Student: How does a binder grip a site where acidic and amide side chains sit among greasy ones? The target is a Paenibacillaceae protein of the methylphosphotriester-DNA--protein-cysteine methyltransferase family.

Target: MLPTMALNEEMWRAIVNNDASYNGRFYYAVRTTGIFCRPSCGSRQPNRSHVELFATAGQALAAGYRPCKRCGPADQRQPDEEWAQQAAGWLDAHYMEPVTLEVLSAALHRSIYHLQRTFKRIIGMTPAEYLTRLRIEQAKQLLTDSSLPVADVGQAVGLPNPAHFSALFQRRTGMPPTEYRRERKEQDHETK

Starting minibinder: NSEREDERAARRIRRFVERNFPVSRHDRKFAGAVGVYKIFRRKGYSSRDAFEEVISYLRRVAQ

Modelled complex:
């Protein structure tokens, strides 16, 4: 079991400001009330020293906290915007693993049909396109900033078939991964 | 055992990410770091050595 999330200034500020853009990214629980909430919850501001963070509602439930009736952090009827941010957050946390629509449907508690429609409407692209963009973005970073062999970069970002990774990378960036690494090193050569 | 070592490494990586990156990037950075860690483990690196490769990578990204 992974540990709970550490409370930092950014997360605390999100709670204090009822920042809905963090909904689905974390949940906060208040030890003295035994209740957990979304960041946007309109309840009274909690005492920071009594706050504990969780990545999922299920983790908060497993820790013995009950969901706030005001913000419904475990309620499947949450607004589409909040659900879509939770879905994007889930993809952000799992992109290096095999991800299918069936896996997403189960994890996010919506049918495949509703999942695709709602995600596209709110996020502006399908979950598959979001995932592809994310994986390519992370591959670029590994090519630039890591010593990981090019053959292993695709596997590290959830694209384990080397031929498929190379073709997808070239289609999305205009060049193969080996050339991308070479050009990035030339642009940033000896700056360190 | 191996599973315990990997769980410990993952917790240390999570803490490093939380200290060095904004909240909005934590999930992506941790996911990417775990991916790199697993690759080195598969290549035969010890948990310690795989962890060090991951931290070296994350330090470069943070700069």
């Amino acid at each position: 079991m992974l540990p709970t999330m550490a409370l930092n200034e950014e997360m605390w500020r999100a709670i204090v400001n009822n920042d809905a853009s963090y909904n689905g990214r974390f949940y906060y629980a208040v030890r003295t009330t035994g209740i957990f909430c979304r960041p946007s919850c309109g309840s009274r501001q909690p005492n920071r020293s009594h706050v504990e963070l969780f990545a999922t509602a299920g983790q908060a439930l497993a820790a013995g906290y009950r969901p706030c009736k005001r913000c419904g952090p475990a309620d499947q009827r949450q607004p589409d915007e909040e659900w879509a941010q939770q879905a994007a957050g889930w993809l952000d946390a799992h992109y290096m693993e095999p991800v299918t629509l069936e896996v997403l449907s189960a994890a996010l508690h919506r049918s495949i049909y509703h999942l695709q429609r709602t995600f596209k409407r709110i996020i502006g692209m399908t979950p598959a396109e979001y995932l592809t963009r994310l994986r390519i973005e992370q591959a670029k970073q590994l090519l630039t900033d890591s010593s990981l062999p090019v053959a292993d970069v695709g596997q590290a970002v959830g694209l384990p078939n080397p031929a498929h990774f190379s073709a997808l990378f070239q289609r999305r960036t205009g060049m193969p991964p080996t050339e991308y690494r070479r050009e990035r090193k030339e642009q940033d050569h000896e700056t360190k | 055992n191996s599973e315990r070592e990997d769980e410990r490494a993952a917790r240390r990586i999570r803490r490093f990410v939380e200290r060095n990156f904004p909240v909005s990037r934590h999930d992506r950075k941790f996911a990417g770091a775990v991916g790199v860690y697993k690759i080195f483990r598969r290549k035969g690196y010890s948990s310690r050595d795989a962890f060090e490769e991951v931290i070296s990578y994350l330090r470069r990204v943070a700069q």

Tutor: It must cover nonpolar surface while giving partners to the polar groups it buries. All structures and binding effects here are computed, and none is experimentally tested. The binder has 63 residues; every higher number we mention belongs to the target.

Student: Binder D27, in helix 2, rests against target D92 and A93. How would D27R fare?

Tutor: Far better, by prediction, so it becomes the running best. R27 contacts G89. Replacing a negative charge beside D92 with a positive one probably relieves repulsion.

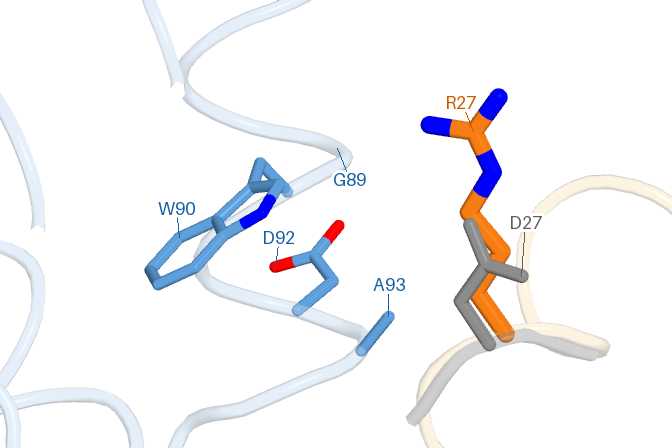
D27R near G89, D92 and A93, with the old side chain gray, the new orange and target residues blue. Dashes in these pictures mark polar contacts in a single prediction; a bond that most other predictions lack is treated as absent in the text.

Student: Does R27M, replacing that arginine against G89, strengthen or weaken the complex?

Tutor: It weakens the modelled complex, so R27 stays. Methionine touches G89, D92 and A93, but broader contact apparently cannot replace the positive charge.

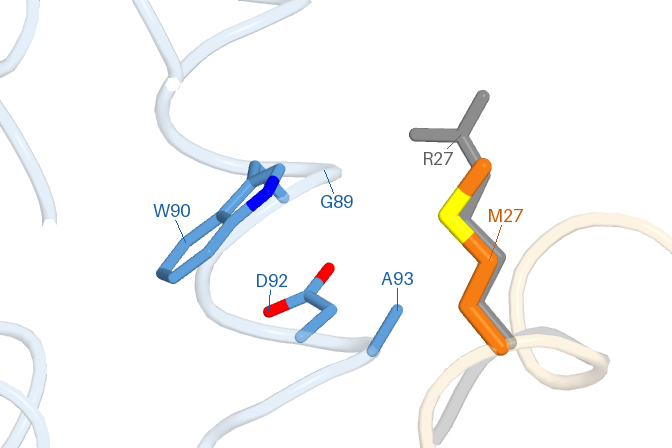
R27M near target G89, D92 and A93.

Student: Neighbouring R28 salt-bridges D92, lies against L134 and hydrogen-bonds to Y130. With R27N and R28N, would the binder hold more firmly?

Tutor: No, far less firmly, the prediction says. N27 bonds to G89's backbone, while N28 only contacts D92. Losing both charges and R28's reach may explain it, though the edits cannot be separated.

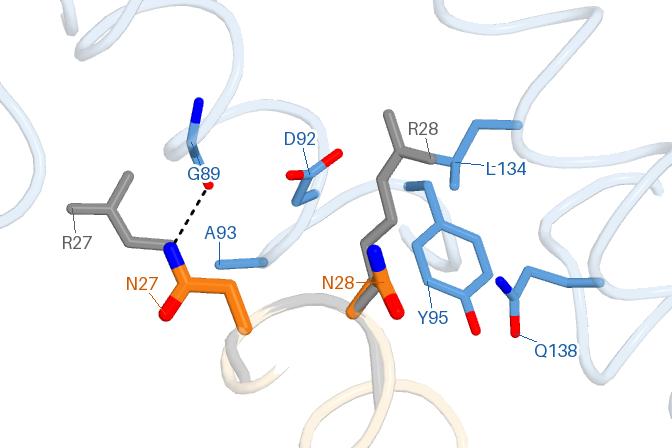
R27N and R28N near target G89, D92 and L134, with the old binder overlaid on the new pose.

Student: K29 grazes Q138 and Q141. Judge the K29Q variant: does binding drop?

Tutor: No, predicted binding climbs, and the edit is kept. Q29 hydrogen-bonds to Q141, plausibly because two amides offer each other both donors and acceptors.

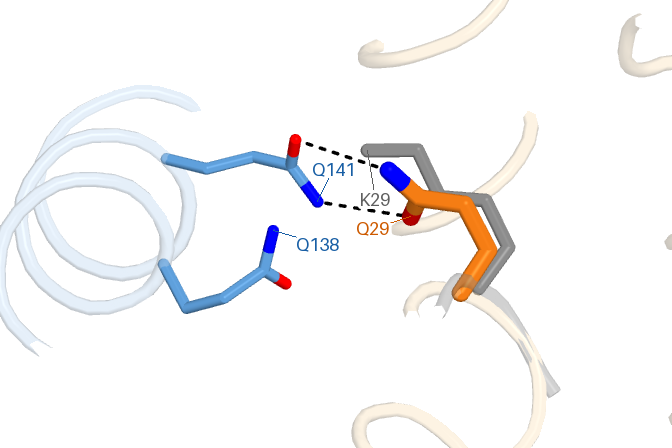
K29Q near target Q138 and Q141.

Student: R28 now salt-bridges D92 and E137, and both it and G32 make backbone hydrogen bonds with Y95. How would R28V with G32Y compare with the running best?

Tutor: Far worse, by prediction. The variant has no reliable placement, so contacts cannot explain it. Valine removes the charge and tyrosine might crowd a close backbone approach, but both reasons are conjecture.

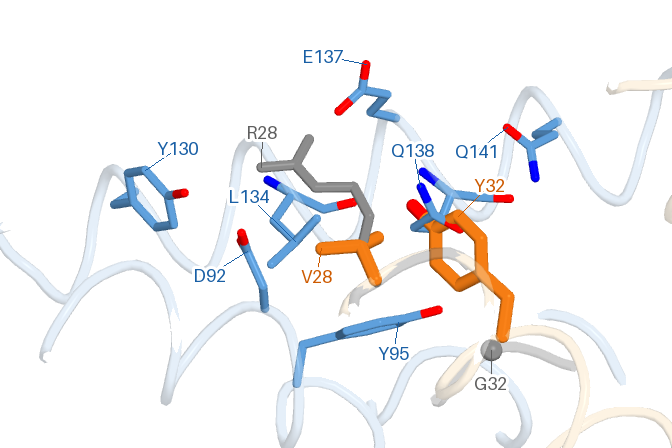
R28V and G32Y overlaid on the earlier pose, near target D92, Y95 and E137.

Student: F40, further along helix 2, leans on L148. Does F40T, with R28D at the salt-bridging position, strengthen or weaken the complex?

Tutor: It is predicted to weaken it greatly, again leaving the pose uncertain. Aspartate could repel D92 and E137, and threonine offers less nonpolar surface; either might contribute.

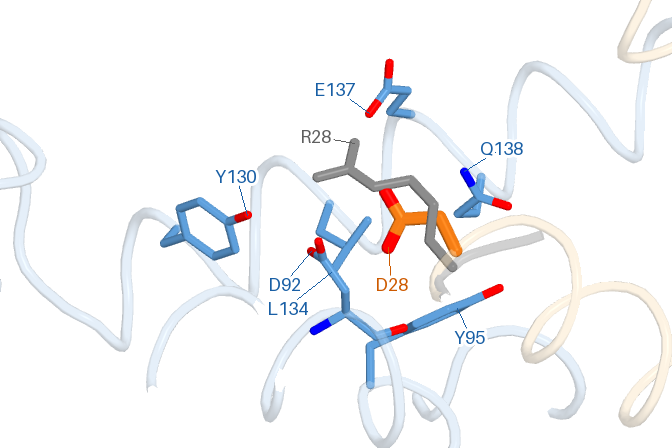
R28D overlaid on the earlier pose, near target D92, L134 and E137.

Student: R27 currently touches G89, D92 and A93, while G35, mid-helix, has no consistent partner. Would R27E with G35N hold more firmly?

Tutor: Yes, in the model, and both edits carry forward. E27 only skims those residues, while N35 meets M96 and hydrogen-bonds to A156's backbone. That bond may outweigh an unfavourable charge at 27, but this variant isolates neither edit.

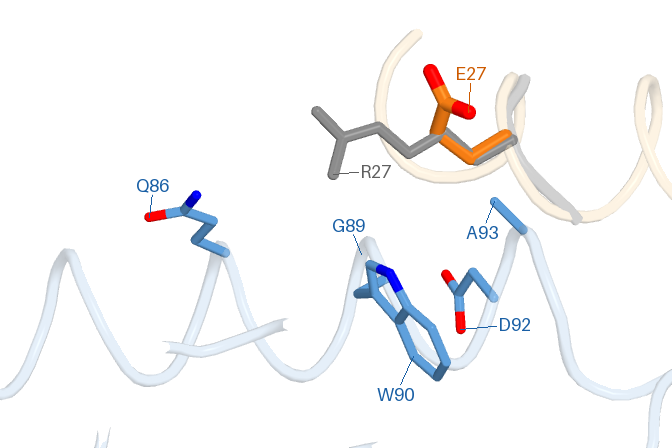
R27E near target G89, D92 and A93.

Student: In helix 3, Y57 hydrogen-bonds to Q141 and covers L142, D145 and S146; V61 touches Q141 and D145. With Y57E and V61N, does binding drop?

Tutor: Yes, predicted binding drops sharply. E57 keeps those partners but brings negative charge close to D145, and N61 hydrogen-bonds to Q141 and D145. Repulsion and lost nonpolar surface probably outweigh the added bonds.

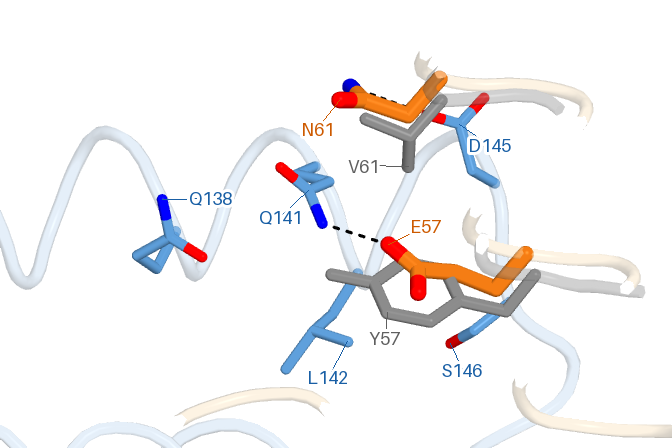
Y57E and V61N near target Q141, L142 and D145.

Student: N35 sits against M96 and bonds to A156's backbone. How would the binder fare with N35I?

Tutor: Far worse than the running best, by prediction. Isoleucine contacts M96 and A156, but its side chain cannot hydrogen-bond, which is the likely cost.

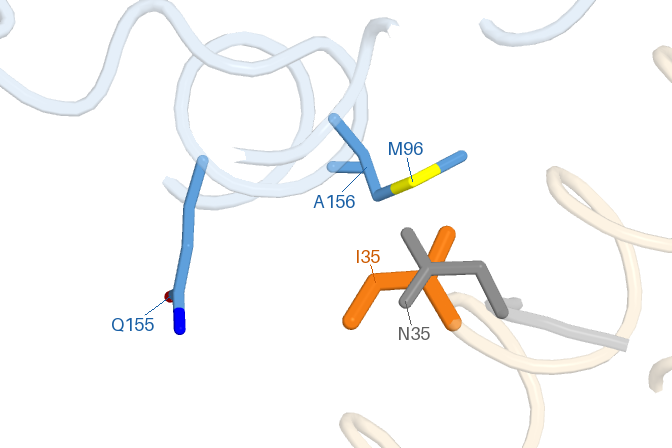
N35I near target M96, Q155 and A156.

Student: R25, in helix 2, makes no lasting target contact, and E27 skims G89, D92 and A93. Do R25E and E27R strengthen or weaken the complex?

Tutor: They strengthen the modelled complex, giving a new running best. R27 settles against G89, while E25 remains unpartnered. Removing an acid near D92 fits the D27R result, though R25E's share is unknown.

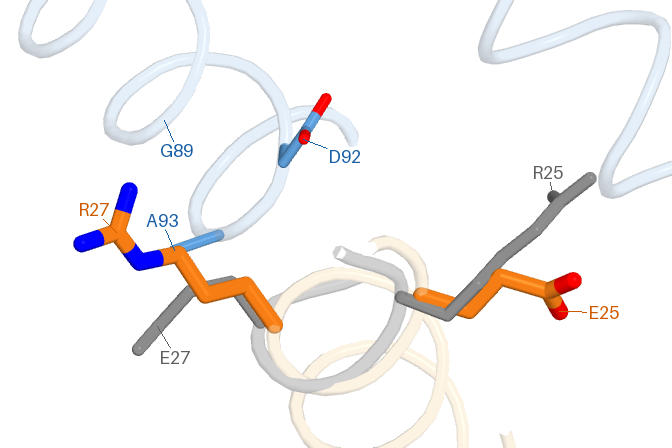
R25E and E27R with target G89, D92 and A93.

Student: F40 rests on L148, and E53 in helix 3 hydrogen-bonds to S147. Would F40I with E53D hold more firmly?

Tutor: No, the expected grip is about the same, so neither is kept. The shorter side chains only brush those partners, suggesting these contacts contribute modestly.

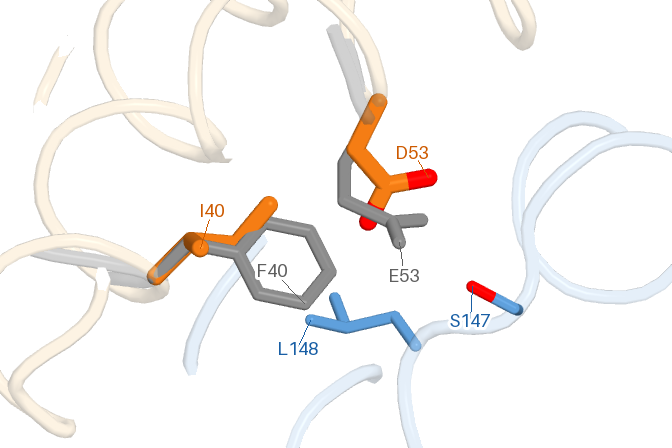
F40I and E53D near target S147 and L148.

Student: Return to N35, beside M96 and bonded to A156. Does binding drop with N35L?

Tutor: Yes, computed binding falls steeply. Leucine touches M96 and A156 without the hydrogen bond, and R28 loses its salt bridge to D92. As with isoleucine, greasy contact seems a poor substitute for the amide.

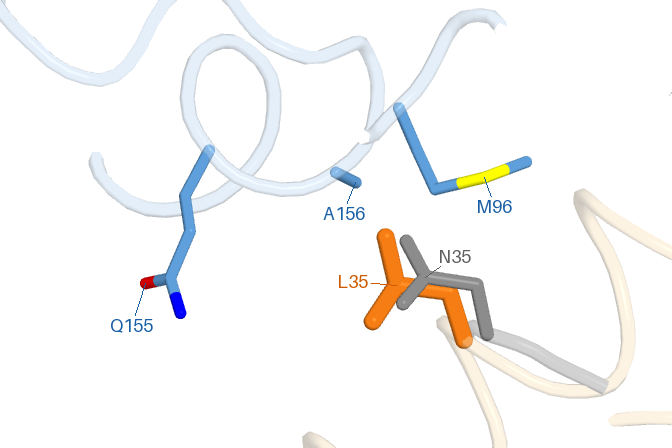
N35L near target M96, Q155 and A156.

Student: R28 pairs with D92 and touches L134; V61 meets Q141 and D145. How would R28V with V61K fare?

Tutor: Worse, by prediction. V28 contacts D92, L134 and Q138 without a salt bridge. K61 hydrogen-bonds to Q141, while Q29 and Y57 lose their bonds to it. Either disruption could be responsible.

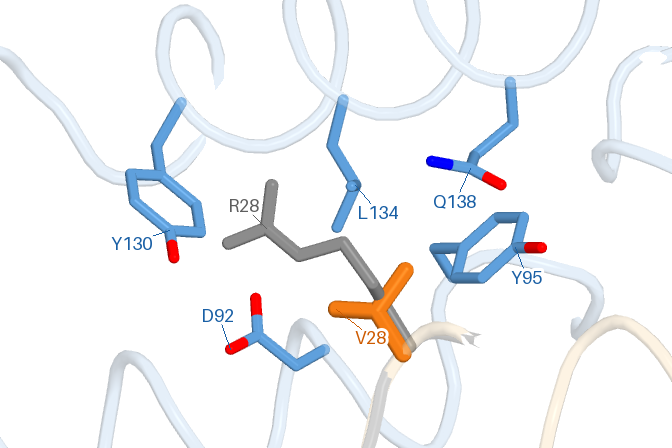
R28V near target D92, L134 and Q138.

Student: Does V61N alone, at that spot against Q141 and D145, strengthen or weaken the complex?

Tutor: It weakens the predicted complex. N61 gains a hydrogen bond to D145, but Y57 loses its bond to Q141 and R28 its salt bridge to D92. Valine may support the surrounding arrangement better.

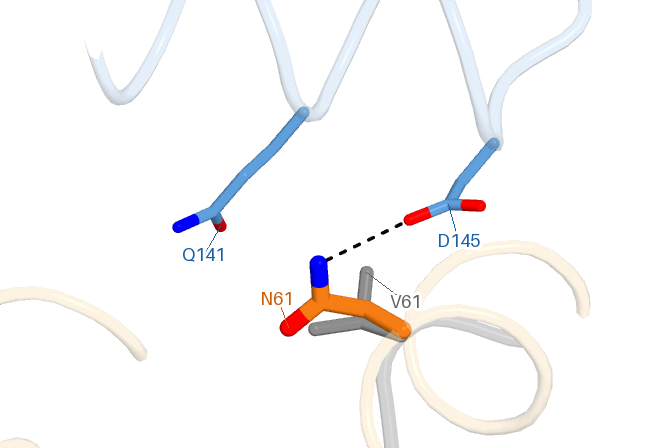
V61N near target Q141 and D145.

Student: F40 contacts L148, while K43, one turn along, touches P149 and salt-bridges D152. Would F40Y with K43H hold more firmly?

Tutor: No, about as firmly in the model, so the running best stands. Y40 still contacts L148 and bonds to its backbone, H43 hydrogen-bonds to D152, and E53 loses its bond to S147. The new bonds may offset that loss and the missing salt bridge.

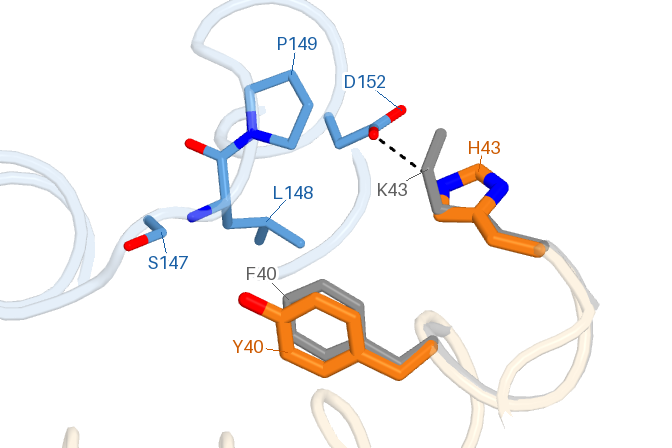
F40Y and K43H near target L148, P149 and D152.

Student: Which design is best overall?

Tutor: The one carrying R25E, D27R, K29Q and G35N. It is predicted to bind far better than the start, with a confidently modelled interface.

Its sequence: NSEREDERAARRIRRFVERNFPVSEHRRQFAGAVNVYKIFRRKGYSSRDAFEEVISYLRRVAQ

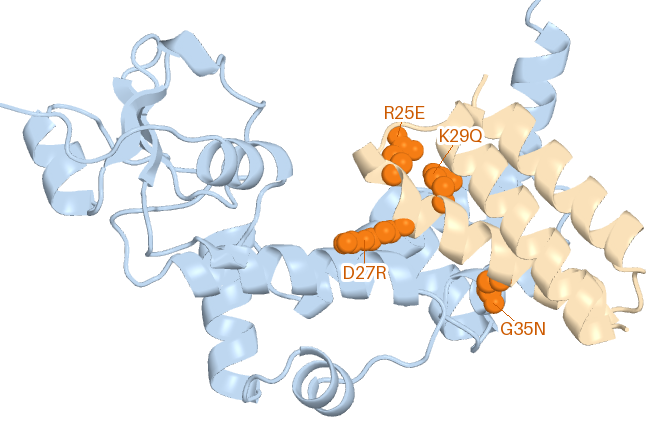
The final complex, with the target pale blue, the binder pale orange and side chains that differ from the start as orange spheres.

Student: So what does this target want from a binder?

Tutor: On helix 2, the predictions favor arginine at 27 near the acidic D92, glutamine at 29 to pair with Q141, and asparagine at 35 to reach A156's backbone. Arginine at 28 also appears valuable for its salt bridge to D92, although it is only ever replaced alongside another edit. On helix 3, they favor a compact nonpolar valine at 61 and, less certainly, tyrosine at 57 spanning Q141 to S146. Positions 40, 43 and 53 tolerate some paired changes.

They argue against acids facing D92 or D145, greasy side chains at 35 and asparagine at 61, and they suggest caution with bulk at 32. An added contact or hydrogen bond seems worthwhile only when it outweighs what the old side chain provided.